Client: The target is a bacterial methyltransferase FkbM domain-containing protein.

Target sequence: MKLQQIPGKILEKILSRAFQLAAWDRTSLTKIHRRNDLQHIGTEYGGWVVPINLLDAQSICYCVGCGEDISFDLGLIDKFNCHVFAFDPTPRAIKYVKNMTLKNSQYHFFEVGLWEKEDKLKFYAPKNPSHVSHSLLNLQKTDNYIELKVKRLSQMMQENGHEKIDLLKLDIEGAEYKVIDSIIEDRIDIRIICVEFDECFNPIDNRYKTRVRSSVNNLLVNGYTMVYSQGKGNYTFVRTSRWQK

Starting minibinder: GRKELEELLKEFKRFRKAFRDALDDLEGLQEVVDEFLVRAKKGIKEEQLRESGEETYEYAEIDEKEIKEQYKETQEYLKLTEEIIKELEKELS

Co-folded model of the target and the binder:
């Protein structure tokens, strides 16, 4: 093709196609099984949509990754009078929770992260330190890190005397895939999973959509259905099939 | 002028990278969907997914078809982009 045969219309088509590829959400393609009991709990940015008819005062809720907003955690307690077990190993989250001067015996905070095993892992500093805490994957490609304690979810459950979880919220900035894999491997009884796949906002490379979709597919083949999506990377799942022992 | 052509060449090289990255991503997605189709069909056959299994399989087939279509189309745009880059480099040489 000669250069003088490149009309501006061809440039527009190529530009349009590149834009479509960037905008195409390939992180999931599944039916959303909408429910009439979905409600948003917490702040607009720190909250989550949950099926409220599946929760009550006997519910056990694990909230992993709180950052500097526990409005969801406190909203669960306020609405259901249930117990919330929250996990965040990062200094900013720990300081935030301590500064809240919480006198709620139903809120239980643990200075530990979740992972596929007990370990001390490198948590990398964000590019914008005013927004987010350190993350397990170097999602924002920074050079600074700290080493923080992590444990497997089944280990945390054993330490708390829990055999099931009614709601699990995962906002753990890169650990989602391995934690979900460990949950499935251990056949942990979890009714509701709320997950944010942070790579949808801060991808480490161009293969993140494959990683997210693989993780979503793993939930789907293990009895979960998606009941809510806030666009890319933020999903609520409900298990409709019981684990077979 | 020459400066405009150099800027255009730089832009098309960015498009080339974007299309190559997209093809690489789509190859990974093809593998994931192929594995998922096998697992979903096995789950239905073994009665582990009876409540959602057929629907899950149907969506996976739609997903597979779309990934194949996107791959083919992206290959065509990459080829066009590479031809344009060749002509721009020739003009600037």
């Amino acid at each position: 093709m000669k250069l003088q045969q490149i009309p501006g219309k061809i440039l527009e088509k190529i530009l349009s196609r590149a834009f479509q590829l960037a905008a195409w959400d390939r992180t999931s393609l599944t039916k959303i099984h909408r429910r009439n009991d979905l409600q948003h709990i917490g702040t607009e940015y720190g909250g989550w949509v949950v099926p409220i008819n599946l929760l009550d005062a006997q519910s056990i809720c694990y909230c992993v990754g709180c950052g500097e907003d526990i409005s969801f955690d406190l909203g669960l307690i306020d609405k259901f009078n249930c117990h919330v077990f929250a996990f965040d190993p990062t200094p900013r989250a720990i300081k935030y929770v301590k500064n809240m001067t919480l006198k709620n015996s139903q809120y239980h905070f643990f200075e530990v992260g979740l992972w596929e095993k007990e370990d001390k892992l490198k948590f990398y500093a964000p590019k914008n330190p005013s927004h987010v805490s350190h993350s397990l994957l170097n999602l924002q490609k920074t050079d600074n890190y700290i080493e923080l304690k992590v444990k497997r979810l089944s280990q945390m459950m054993q330490e708390n005397g829990h055999e099931k979880i009614d709601l699990l919220k995962l906002d753990i900035e890169g650990a989602e895939y391995k934690v979900i894999d460990s949950i499935i491997e251990d056949r942990i009884d979890i009714r509701i999973i709320c997950v944010e796949f942070d790579e949808c906002f801060n991808p480490i490379d161009n293969r993140y959509k494959t990683r997210v979709r693989s993780s979503v597919n793993n939930l789907l083949v293990n009895g979960y259905t998606m009941v809510y999506s806030q666009g890319k990377g933020n999903y609520t799942f409900v298990r409709t099939s019981r684990w077979q022992k | 002028g020459r400066k405009e052509l150099e800027e255009l060449l730089k832009e098309f090289k960015r498009f080339r990278k974007a299309f190559r990255d997209a093809l690489d991503d789509l190859e990974g997605l093809q593998e994931v969907v192929d594995e998922f189709l096998v697992r979903a069909k096995k789950g239905i056959k073994e009665e582990q997914l009876r409540e959602s299994g057929e629907e899950t399989y149907e969506y996976a087939e739609i997903d597979e078809k779309e990934i194949k279509e996107q791959y083919k189309e992206t290959q065509e745009y990459l080829k066009l982009t590479e031809e344009i880059i060749k002509e721009l480099e020739k003009e600037l040489s």

Consultant: All structures and effects on binding here are a model's predictions, presumably reasonable but not measured.

Client: In the binder's first helix, V32 rests against target T210, R213 and S214. What does V32I do?

Consultant: It is a far poorer predicted binder, with no reliable placement on the target. Isoleucine adds just one carbon, so the fit against this target helix is probably already tight.

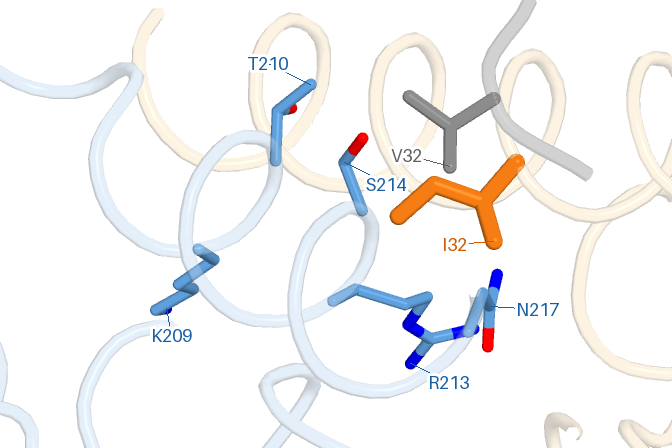
V32I overlaid on the earlier pose near target T210, R213 and S214, with the old side chain gray, the new one orange and target residues blue. In every panel, a dashed line is a polar contact in that particular model; some don't hold up in repeat predictions, and the text doesn't count them.

Client: Binder L5, in the same helix, has no consistent target contact. What about L5W?

Consultant: The variant ranks about level, so the baseline stays. Tryptophan reaches target L3, but binder V32 loses target T210, perhaps offsetting that.

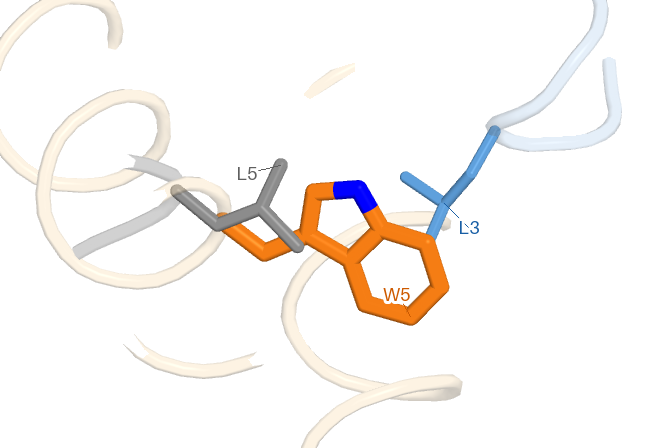
L5W beside target L3.

Client: In the binder's second helix, Q70 hydrogen-bonds to target R17 and touches W24. How does Q70Y fare?

Consultant: It is a large predicted loss, and no convincing complex emerges. A rigid ring presumably cannot reproduce glutamine's hydrogen bonding in that space.

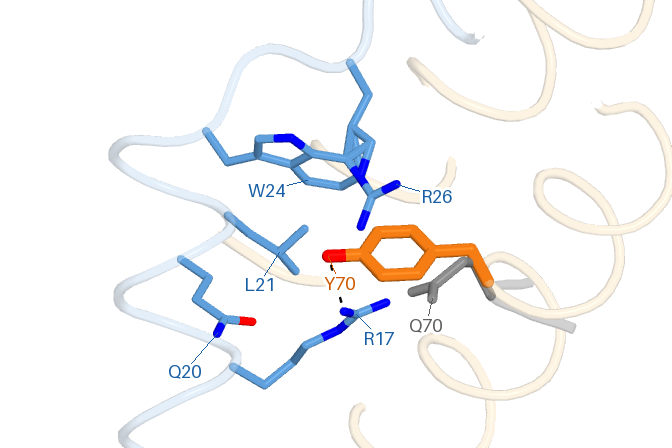
Q70Y with target R17, L21 and W24.

Client: And F15L? This first-helix phenylalanine lies against target I14 and L15.

Consultant: Predicted affinity is essentially unchanged, and the replacement is not kept. Leucine touches the same pair, suggesting the ring is dispensable, although some contacts elsewhere lapse.

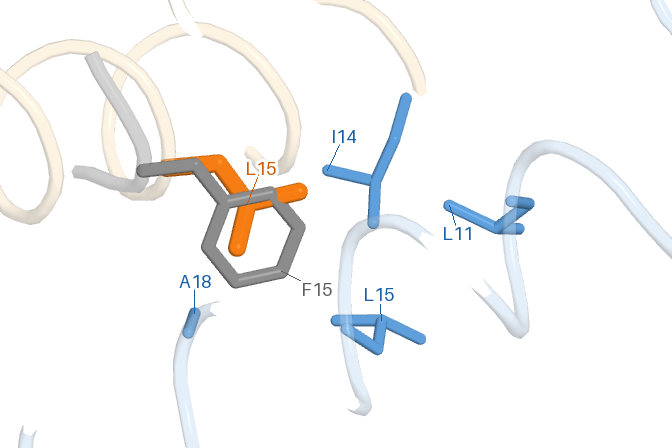
F15L with target I14 and L15.

Client: Binder E87, late in the second helix, touches target M1, K2 and L3. What happens with E87F?

Consultant: It ranks far lower, without a trustworthy pose. Glutamate may suit the positive charges of target K2 and the amino terminus, though no salt bridge is modelled.

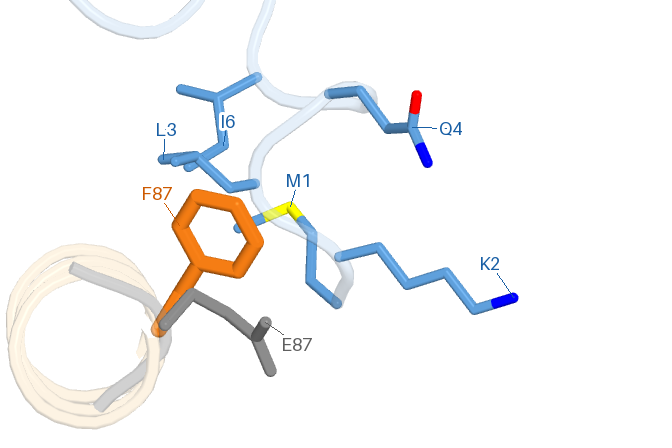
E87F overlaid on the earlier pose near target M1, K2 and L3.

Client: The binder's first helix sets F36 against target N217, L220 and V221. What about F36T?

Consultant: That is a predicted gain and becomes the baseline. Threonine touches and hydrogen-bonds to target N217. Elsewhere, binder E35 bonds to target S214 and binder E46 forms a salt bridge with target R187, while a few other contacts go. A small polar side chain may let the helix settle more comfortably.

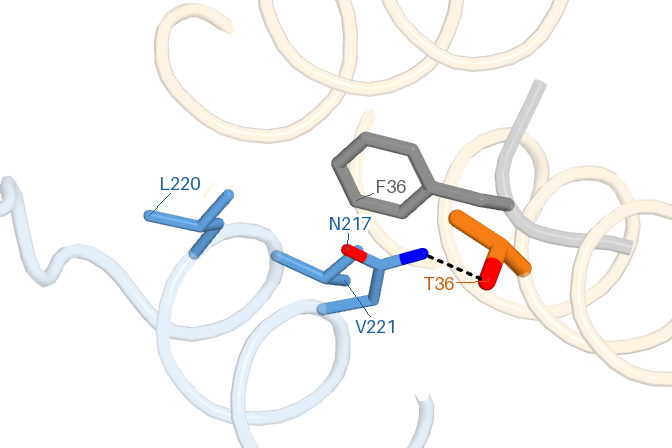
F36T with target N217, L220 and V221.

Client: In the binder's loop, L49 now nestles against target N222 and W243. How does L49Q compare?

Consultant: It is expected to reduce affinity sharply, and the binding position becomes uncertain. A polar amide is probably a poor substitute for leucine against the tryptophan ring.

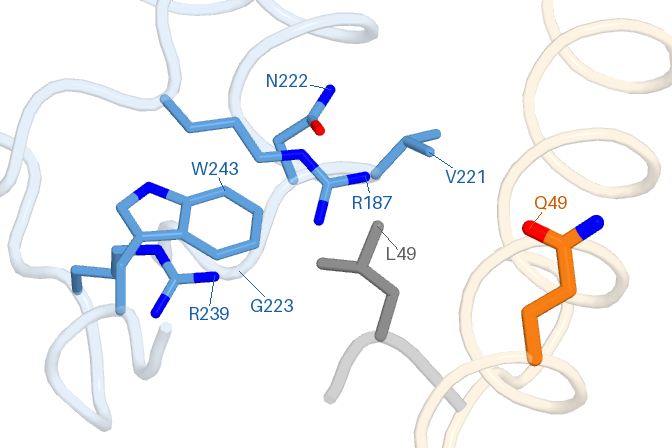
L49Q overlaid on the earlier pose near target N222 and W243.

Client: Binder T56, in the second helix, contacts target V221. And T56Y?

Consultant: It is computed to be strongly unfavorable, with no dependable docking. Tyrosine may be too long for the space.

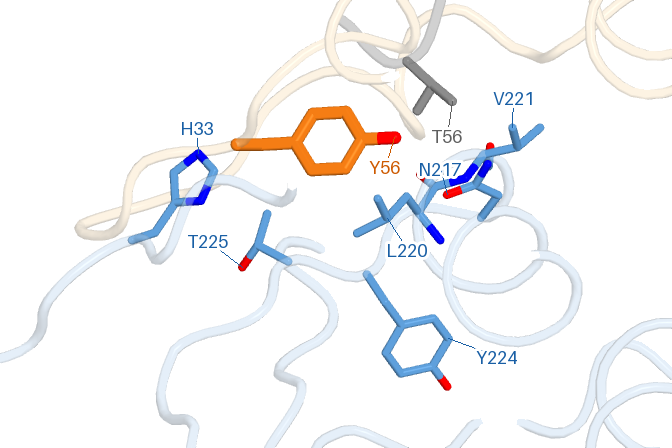
T56Y overlaid on the earlier pose near target L220 and V221.

Client: Binder F15 still touches target I14 and L15. What does F15A do?

Consultant: This variant ranks higher and is carried forward with F36T. Alanine only grazes target L15 and A18, but binder E11 and F12 now reach target L15, and binder A18 meets target A18. Hydrogen bonds from binder Q70 and T74 to target R17 are lost. Since leucine makes no difference, it may take a much smaller residue to let the neighbors close in.

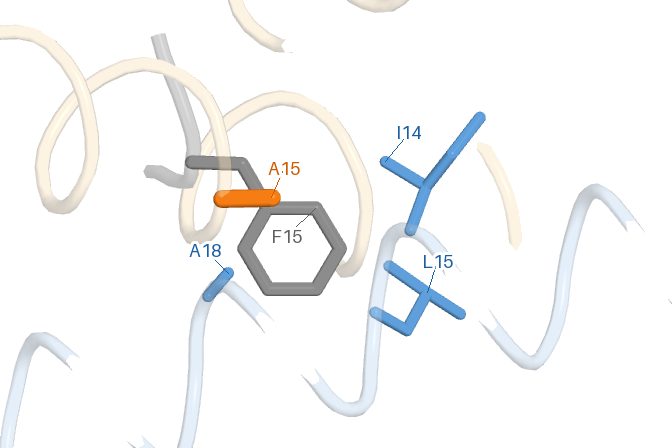
F15A with target I14, L15 and A18.

Client: Near the end of the binder's second helix, L88 touches target L3. What about L88I?

Consultant: The ranking hardly moves, and leucine stays. Isoleucine also touches target L3, so either hydrophobic shape seems adequate.

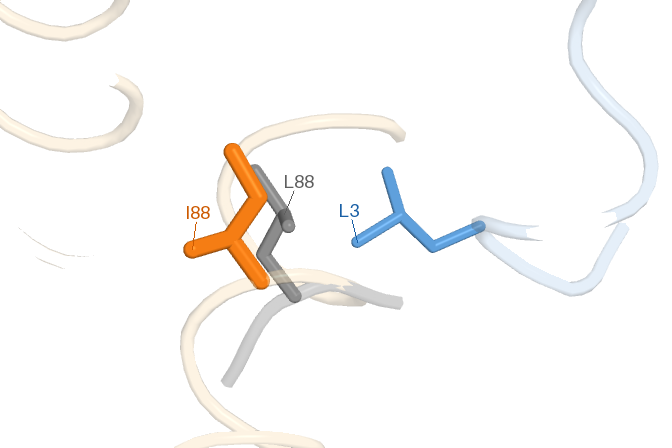
L88I beside target L3.

Client: Binder L80, on that helix too, leans on target I14. And L80M?

Consultant: It is computed to be neutral, leaving the baseline as it is. Methionine keeps that contact and adds none, apparently doing the same job.

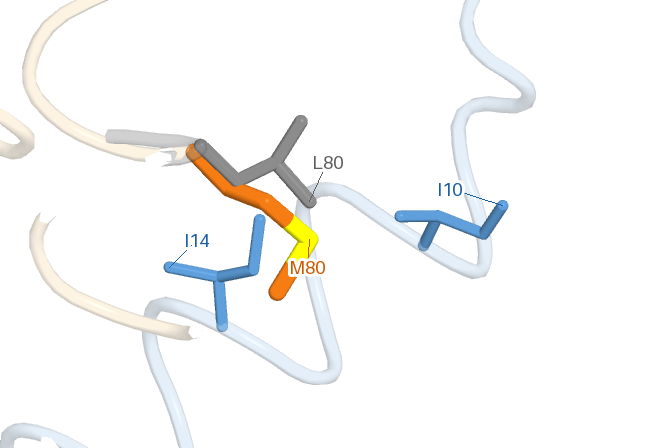
L80M with target I10 and I14.

Client: A40, in the binder's first helix, only brushes target V221. How does A40I fare?

Consultant: The predicted loss is large. Isoleucine does press against target V221, but binder E31, V32 and E35 lose their respective contacts with target R207, T210 and S214. The added bulk may lever the helix away.

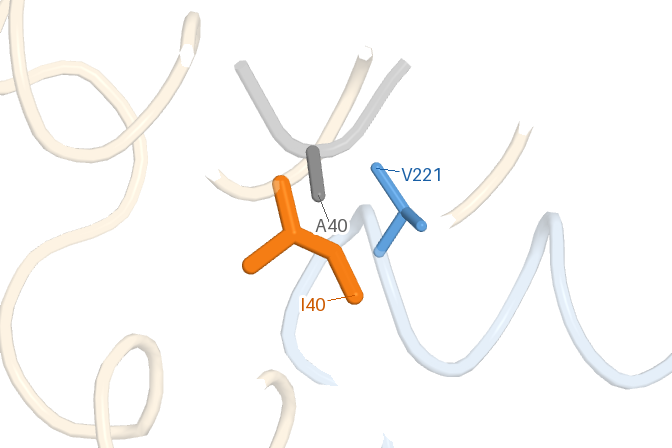
A40I beside target V221.

Client: Binder T56 now hydrogen-bonds to the backbone of target L220 as well as touching V221. What about T56H?

Consultant: It ranks alongside the baseline and is not adopted. Histidine lies against both residues without that bond, and neighboring contacts are both gained and lost. Its smaller ring may fit where tyrosine's does not.

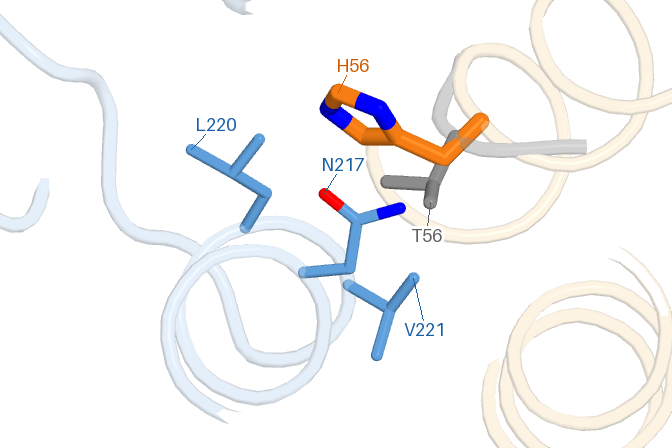
T56H with target N217, L220 and V221.

Client: Early in the binder's second helix, S52 hydrogen-bonds to the backbone of target V221. What does S52W do?

Consultant: It makes a much poorer predicted binder. Tryptophan touches target V221 and G223 and bonds to the backbone of L220, while binder T56 loses its own bond there. The ring probably disrupts a close fit between small hydroxyl side chains and the target backbone.

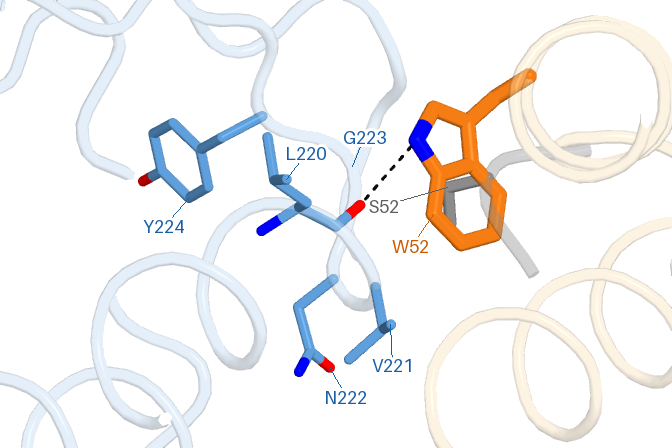
S52W with target L220, V221 and G223.

Client: Binder L29, in the first helix, currently touches target R26 and R213. And L29F?

Consultant: It is expected to enhance affinity and joins the baseline. Phenylalanine keeps both contacts and adds target K209 and T210, though binder A22 loses target L21. Arginine and lysine have long hydrocarbon stems, which a broad ring plausibly covers better.

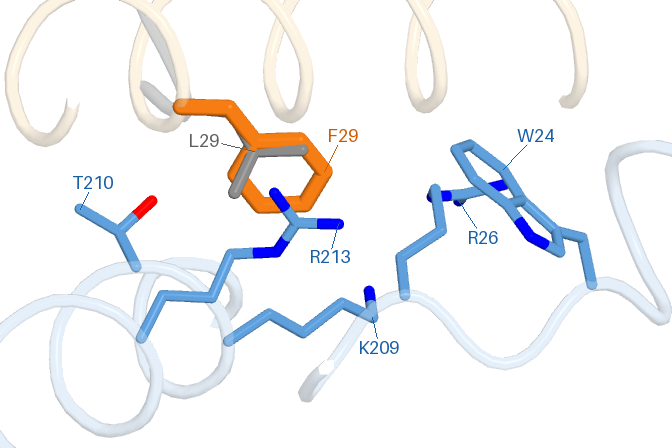
L29F with target R26, K209, T210 and R213.

Client: The binder's loop still holds L49 against target N222 and W243. What about L49M?

Consultant: That ranks lower. Methionine retains target N222 but loses W243, and contacts shift elsewhere. Taken with glutamine, this suggests that both leucine's hydrophobicity and its branched shape matter.

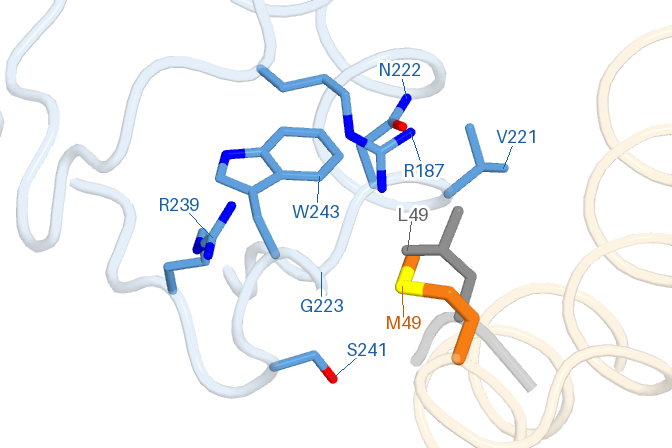
L49M with target N222 and W243.

Client: Binder A18, in the first helix, touches the target's own A18. How does A18F in the binder compare?

Consultant: There is no clear predicted gain or loss, so alanine stays. The ring touches target A18 and A22, while binder D25 loses its packing against target K209. There seems to be room, but little reward for filling it.

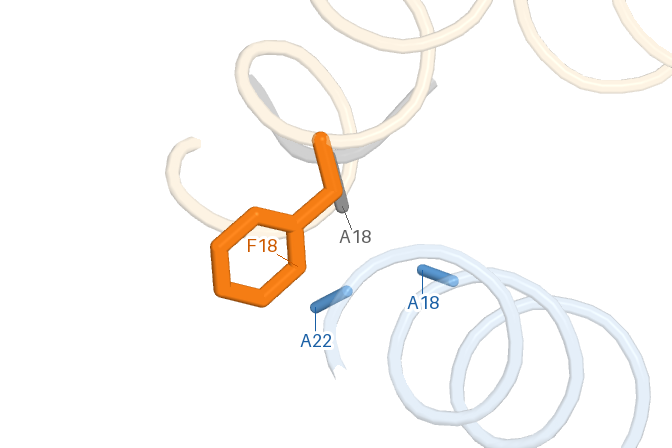
Binder A18F with target A18 and A22.

Client: Which design ranks highest overall?

Consultant: The one carrying F15A/L29F/F36T. It is a far better predicted binder than the start, with a confidently modelled interface.

Its sequence: GRKELEELLKEFKRARKAFRDALDDLEGFQEVVDETLVRAKKGIKEEQLRESGEETYEYAEIDEKEIKEQYKETQEYLKLTEEIIKELEKELS

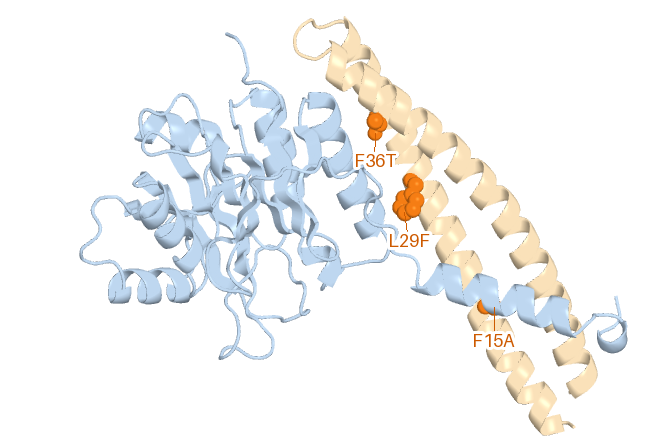
The whole final complex, with the target pale blue, the binder pale orange and side chains that differ from the start as orange spheres.

Client: So what does this target want from a binder?

Consultant: The predictions favor hydrophobic cover for the target's amino-terminal region, from L3 to L21, supplied by binder F12, F19, Y77, L80, I84 and L88, with a small residue at binder position 15. Along the target helix running through K209 to V221, they favor a binder with an aromatic ring at 29, valine at 32, a small hydrogen-bonding residue at 36 and alanine at 40.

Further along the binder, they favor leucine at 49 against target W243, and serine at 52 and threonine at 56 bonding to the target backbone, though histidine is tolerated at 56. Acidic binder residues D25, E31, E46, D63 and E73 pair with the target's positive side chains, but no variant tests them.

The predictions argue against extra bulk at binder positions 32, 40 and 52, tyrosine at 56 or 70, phenylalanine at 87, and glutamine or methionine at 49. A larger side chain seems to help only where it fits without costing its neighbors too much of their hold.